The target is a bacterial protein containing a core-binding (CB) domain. The site the antibody Fv addresses combines a largely hydrophobic patch on helices with neighbouring loops rich in lysine and histidine. All structures and binding effects here are computed rather than measured, and may be mistaken.

Target sequence: MESGNATIEPKPQKLLDRVRSAIRLRHYSPRTEEAYVGWIRRFVFFHHKRHPTEMGDAEVRQFLSDLAEKQSVSASTQNQALNALVFLYREVLQLPLGKMEPFVRAKRPKNLPLC

Starting Fv: VH: EVQLVQSGAEVKKPGASVKVSCKASGYTYTKGFMYWVRQAPGQGLEWIGEISDNFDFENFNEKFKSRATLTVDTSTSTAYLELSSLRSEDTAVYYCARGAPMAYWGQGTLVTVSS VL: DIQMTQSPSSLSASVGDRVTITCKASQNVDRYLAWFQQKPGKAPKGLIYSASTLQSGVPSRFSGSGSGTDFTLTISSLQPEDFATYYCQQDFDSSITFGQGTKVEIK

Numbering runs sequentially along each chain, without an antibody numbering scheme. Antibody residues are labelled heavy or light, and unlabelled residues belong to the target. The starting Fv serves as the current lead until a mutant surpasses it.

The first mutant combines heavy E50I and heavy F57M, and is predicted to be strongly deleterious. In the current lead, heavy E50 forms a salt bridge with K49 while heavy F57 packs against F45. Isoleucine cannot pair with a lysine's charge, and methionine lacks a flat aromatic face. The mutant has no reliably modelled binding mode, and either loss could be responsible.

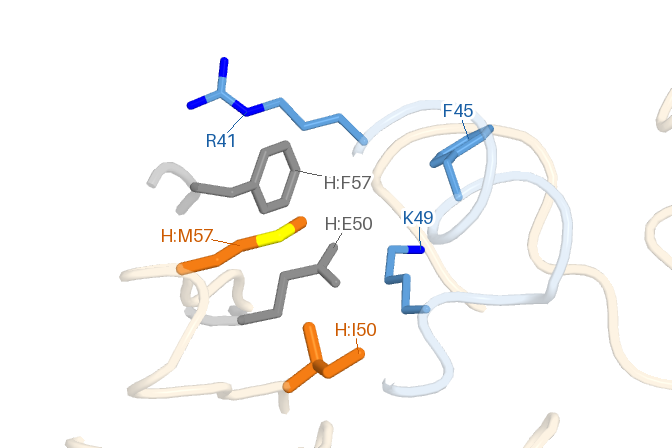
Heavy E50I and F57M near target R41, F45 and K49, with old side chains gray, new ones orange and target residues blue. Each close-up shows one of several predicted models, with close polar atoms joined by dashes; a bond that most other predictions lack is treated as absent in the text.

Light Y32I with light D91G is also predicted to be highly deleterious. The tyrosine hydrogen-bonds to the F46 backbone and rests against F46 and H48, while the aspartate gives K49 a second salt bridge. Neither replacement side chain can make these polar interactions, which may explain why no dependable complex emerges.

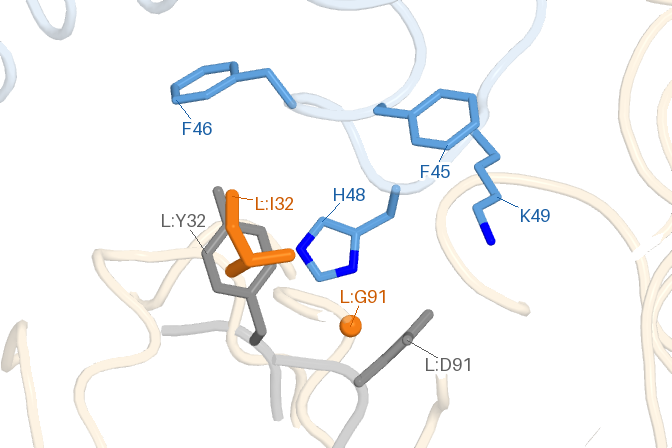
Light Y32I and D91G beside target F45, F46, H48 and K49.

Heavy P101S together with light R31N is predicted to be beneficial. Light R31 only grazes H48, whereas the shorter, neutral asparagine hydrogen-bonds to it. Heavy position 101 stays at the fringe of H48, and light S50 loses its packing there. The new hydrogen bond is the likeliest source of the gain, although the swaps are not separated. Both pass into the current lead.

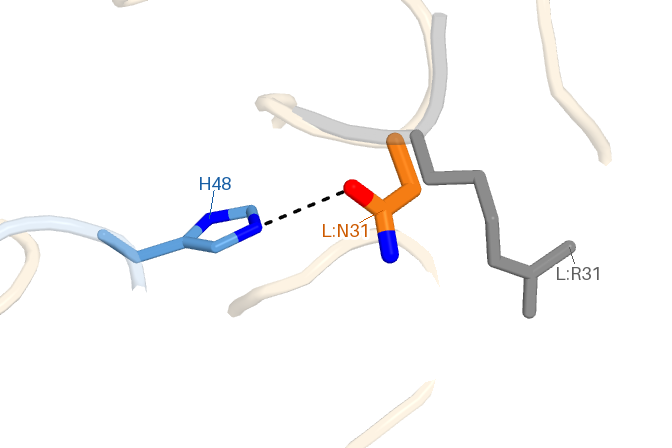
Light R31N beside target H48.

The pairing of heavy K31M and light S50M is predicted to be deleterious. Heavy K31 lies against H51 and light S50 brushes H48, but neither methionine keeps a steady contact. The antibody shifts on the target, and light N31 loses its bond to H48. Added hydrophobicity seems to offer little beside these histidines.

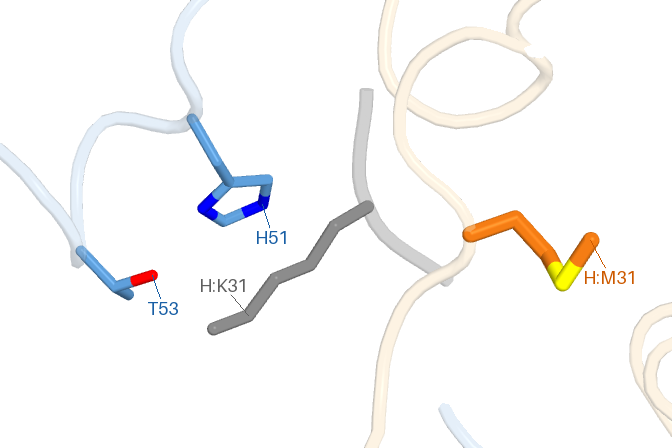
Heavy K31M with target H51 and T53.

A strongly deleterious effect is predicted for heavy F33A with heavy S101P. The phenylalanine, in CDR-H1, packs against both F45 and K49, and alanine is too short to fill that space. No credible binding mode remains. Because the proline merely restores a marginal residue that the starting Fv accommodates, suspicion falls mainly on the missing ring.

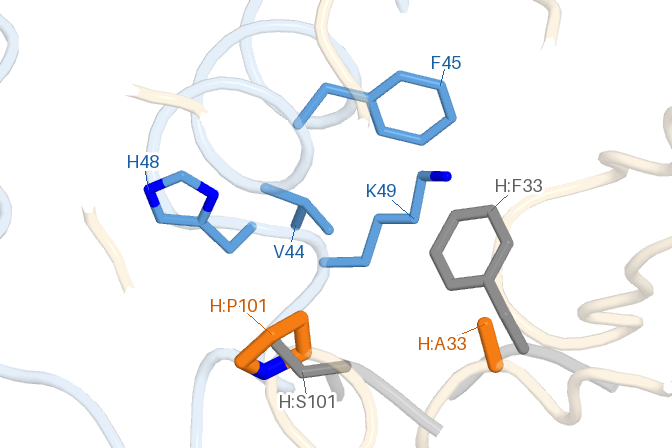
Heavy F33A and S101P near target V44, F45, H48 and K49.

Heavy F55K plus heavy D56W is predicted to be severely deleterious. Heavy F55, in CDR-H2, sits among L15, L16, V44, H51 and P52, with its backbone hydrogen-bonded to R41. Heavy D56 only skims L16 and R41. The mutant cannot be placed with confidence, plausibly because lysine brings a charge into a largely nonpolar pocket, though the bulky tryptophan may contribute.

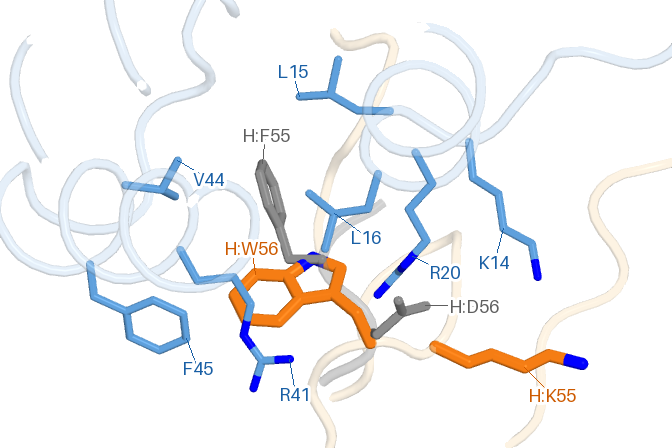
Heavy F55K and D56W, overlaid on the earlier pose, with target L15, L16, R41 and V44.

For heavy N54K with heavy A100L, the prediction is again strongly deleterious. Heavy N54 fits closely against L15, hydrogen-bonding to its backbone and making a main-chain bond with L16. Heavy A100, in CDR-H3, packs on R50. Both replacements are larger, and the lysine adds positive charge near K14. Crowding or repulsion could account for the lack of a trustworthy model of the complex.

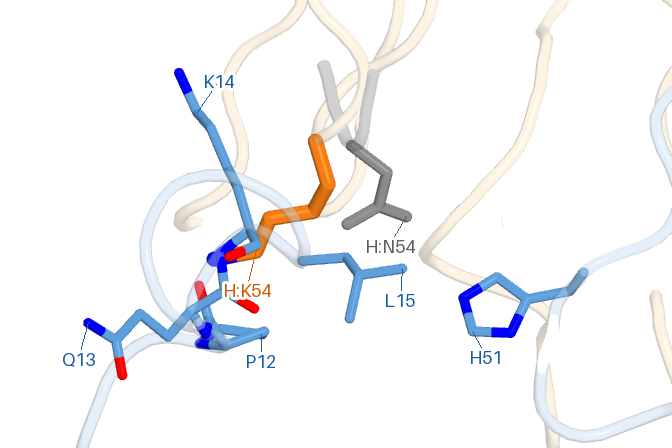
Heavy N54K, overlaid on the earlier pose, with target Q13, K14, L15 and H51.

The mutant carrying heavy D56Q and light N31G is predicted to be deleterious. The glutamine makes more contact than the aspartate, packing on L16 and hydrogen-bonding to D17. Glycine, however, gives up the hydrogen bond from light N31 to H48. That loss may outweigh the additions, so new contacts alone are no assurance of a better design.

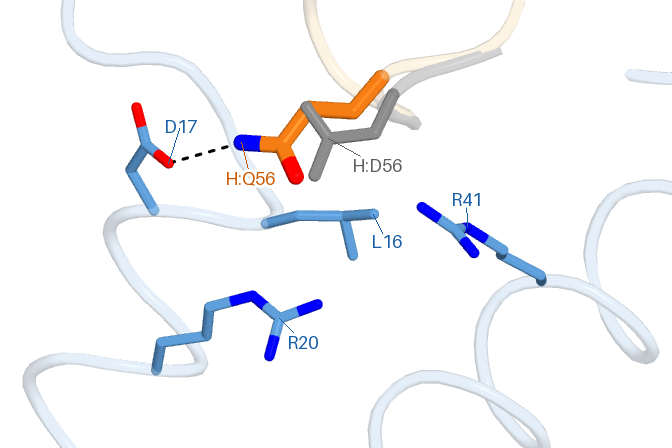
Heavy D56Q near target L16, D17, R20 and R41.

Heavy N54D and heavy F57Y are together predicted to be beneficial. Aspartate, nearly identical in shape to asparagine, keeps the contacts with L15 and L16 and adds a hydrogen bond to H51. Its negative charge may also suit these basic loops. Tyrosine preserves the aromatic packing on F45. The visible gain lies at heavy position 54, but credit belongs to the pair, and both join the current lead.

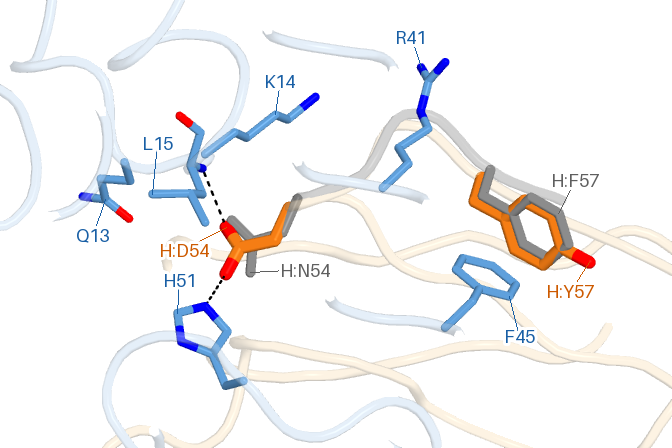
Heavy N54D and F57Y with target L15, F45 and H51.

Combining heavy D56S with heavy A100V is predicted to be neutral. Heavy position 56 goes from a glancing contact to a backbone hydrogen bond with R41, and valine packs on R50 where alanine, in this model, hardly reaches it. Heavy D53 also gains a salt bridge with K14, and heavy D54 a main-chain bond with L15. The contacts do not explain why these additions bring no advantage, and neither swap is kept.

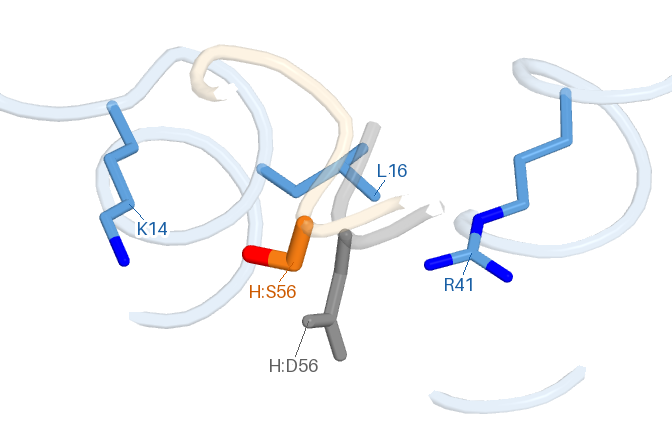
Heavy D56S near target K14, L16 and R41.

Heavy D54S with heavy F55W is predicted to be strongly deleterious. Serine lacks the reach and charge of the aspartate that bonds to L15 and H51. Tryptophan remains aromatic but may be too large for the space between L15, V44, H51 and P52. With both neighbours altered and no convincing complex to inspect, the cause stays unresolved.

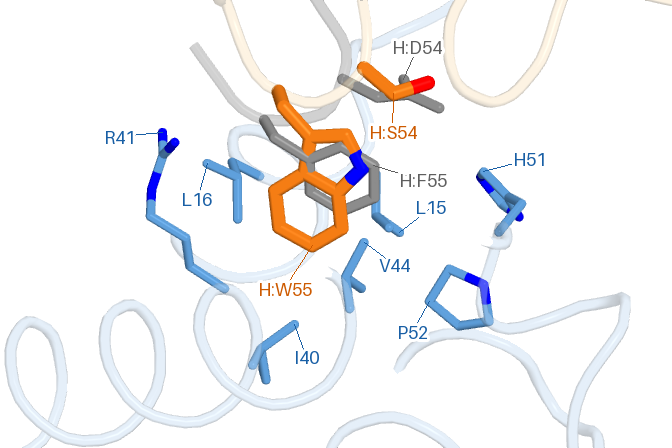
Heavy D54S and F55W among target L15, V44, H51 and P52.

When heavy F33A is paired with heavy D54N, the predicted effect is highly deleterious. The binding mode again becomes uncertain. Reverting to asparagine probably costs the bond to H51, but earlier leads form a modelled complex with that residue. The ring that packs on F45 and K49 is therefore the likelier critical loss.

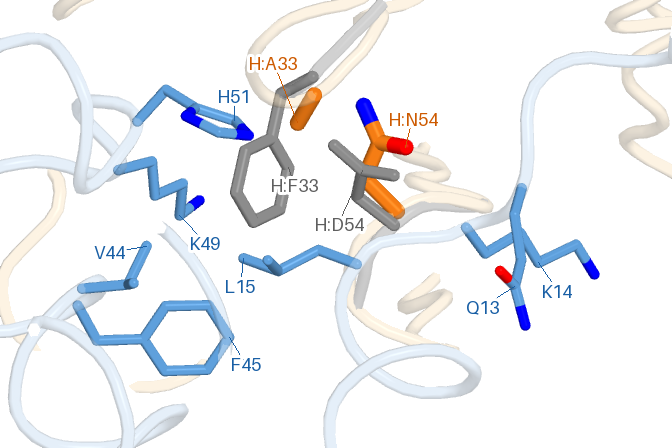
Heavy F33A and D54N with target L15, F45, K49 and H51.

Heavy A100H alongside light S50L is predicted to be strongly deleterious. The histidine packs on R50, which alanine only brushes. The leucine packs on H48 but cannot make the hydrogen bond that light S50 forms with it in the current lead. Lost polar complementarity, or excess bulk at either position, may be to blame.

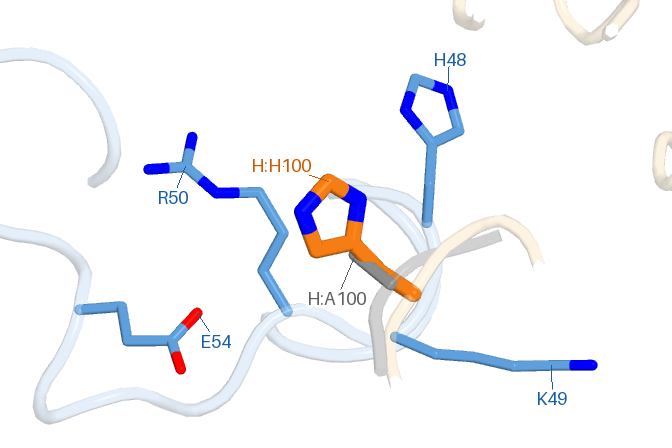
Heavy A100H near target H48, K49, R50 and E54.

The swaps heavy D53P and light S94G are predicted to be beneficial in combination. Proline packs on K14 just as aspartate does, and light position 94 has no steady target contact before or after, so the contacts leave the gain unexplained. One possibility is that proline stiffens CDR-H2 in a shape that presents heavy D54 and F55 well. The current lead takes on both swaps.

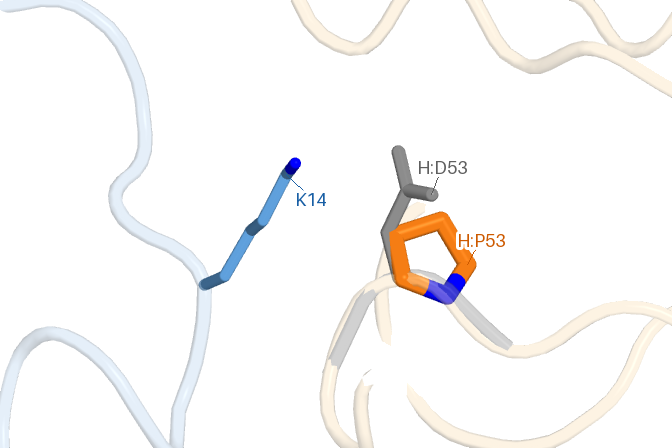
Heavy D53P beside target K14.

Heavy Y27K with heavy F33N is predicted to be markedly deleterious. Heavy position 27 has no steady contact in either form. Asparagine at heavy position 33 still meets K49 but loses F45, and light Y32 loses its bond to the F46 backbone. New salt bridges, from heavy D56 to K14 and heavy R98 to E54, evidently fail to compensate. The result again suggests a need for the ring, although heavy Y27K could disturb the loop itself.

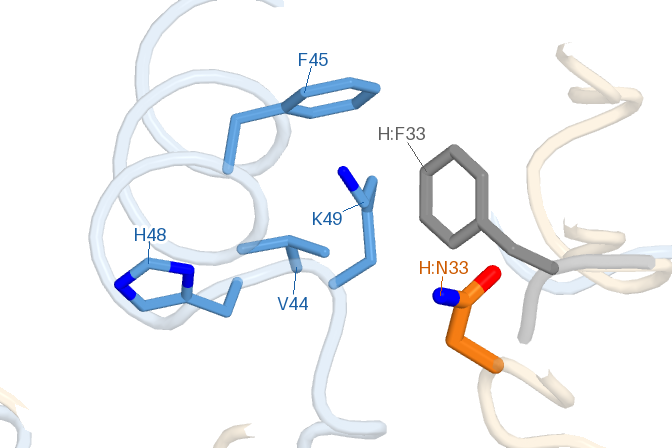
Heavy F33N with target V44, F45, H48 and K49.

The prediction for heavy G32S with heavy F55K is strongly deleterious. Heavy G32 lies at the edge of H51, where even serine might crowd, and heavy F55 fills the hydrophobic pocket. No reliable complex is obtained. Lysine has now fared badly here with different partner swaps, which points to a poor match with the pocket.

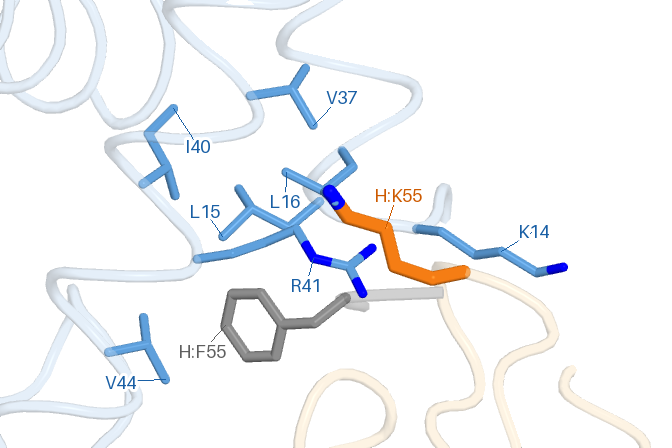
Heavy F55K, overlaid on the earlier pose, among target L15, L16, R41 and V44.

Heavy A100V with light T53I is predicted to be neutral. Valine packs on R50 as alanine does in the current lead, and light position 53 makes no steady contact either way. Light Y49 picks up packing on H48 without apparent benefit. Valine again seems tolerated, and the current lead stands.

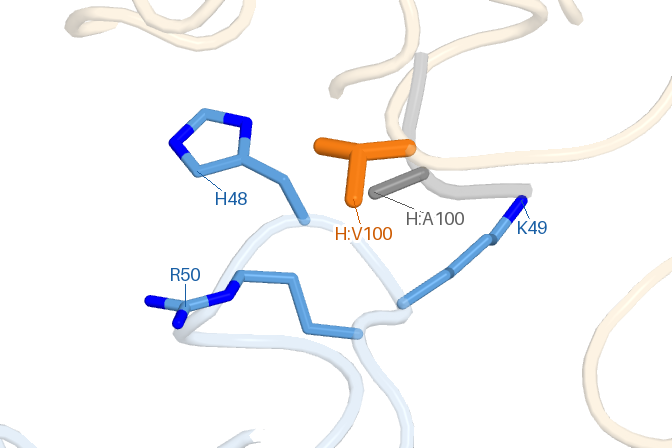
Heavy A100V near target H48, K49 and R50.

The best design overall carries heavy D53P, N54D, F57Y and P101S with light R31N and S94G. It is predicted to bind far better than the starting Fv, through a confidently modelled interface.

Final Fv: VH: EVQLVQSGAEVKKPGASVKVSCKASGYTYTKGFMYWVRQAPGQGLEWIGEISPDFDYENFNEKFKSRATLTVDTSTSTAYLELSSLRSEDTAVYYCARGASMAYWGQGTLVTVSS VL: DIQMTQSPSSLSASVGDRVTITCKASQNVDNYLAWFQQKPGKAPKGLIYSASTLQSGVPSRFSGSGSGTDFTLTISSLQPEDFATYYCQQDFDGSITFGQGTKVEIK

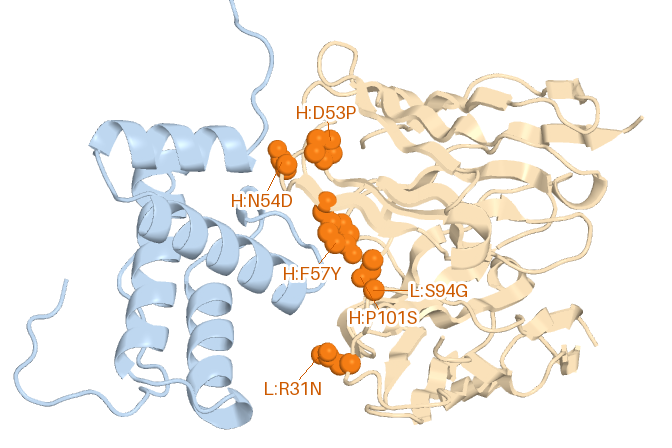
The final complex, with the target pale blue, the antibody pale orange and side chains that differ from the start as orange spheres.

The predictions favor an aromatic core, although paired swaps make each position's role an inference. Heavy F55 fills the pocket of L15, V44, H51 and P52, while heavy F33 and a ring at heavy position 57 cover F45. Around this core, the target appears to want well-placed polar partners. Heavy E50 and light D91 supply acids for K49, and heavy D54 bonds to the L15 backbone and H51. Light N31 and S50 hydrogen-bond to H48, and light Y32 to the F46 backbone. Proline suits heavy position 53, and alanine or valine suffices against R50.

The predictions disfavor lysine at heavy position 54 or 55, tryptophan in the pocket, a smaller residue at heavy position 33, and removal of either acid facing K49. They also argue against replacing the polar partners of H48 with glycine or hydrophobic side chains, and against residues larger than valine at heavy position 100. Contacts added at the rim do not appear to make up for a loss at these central positions.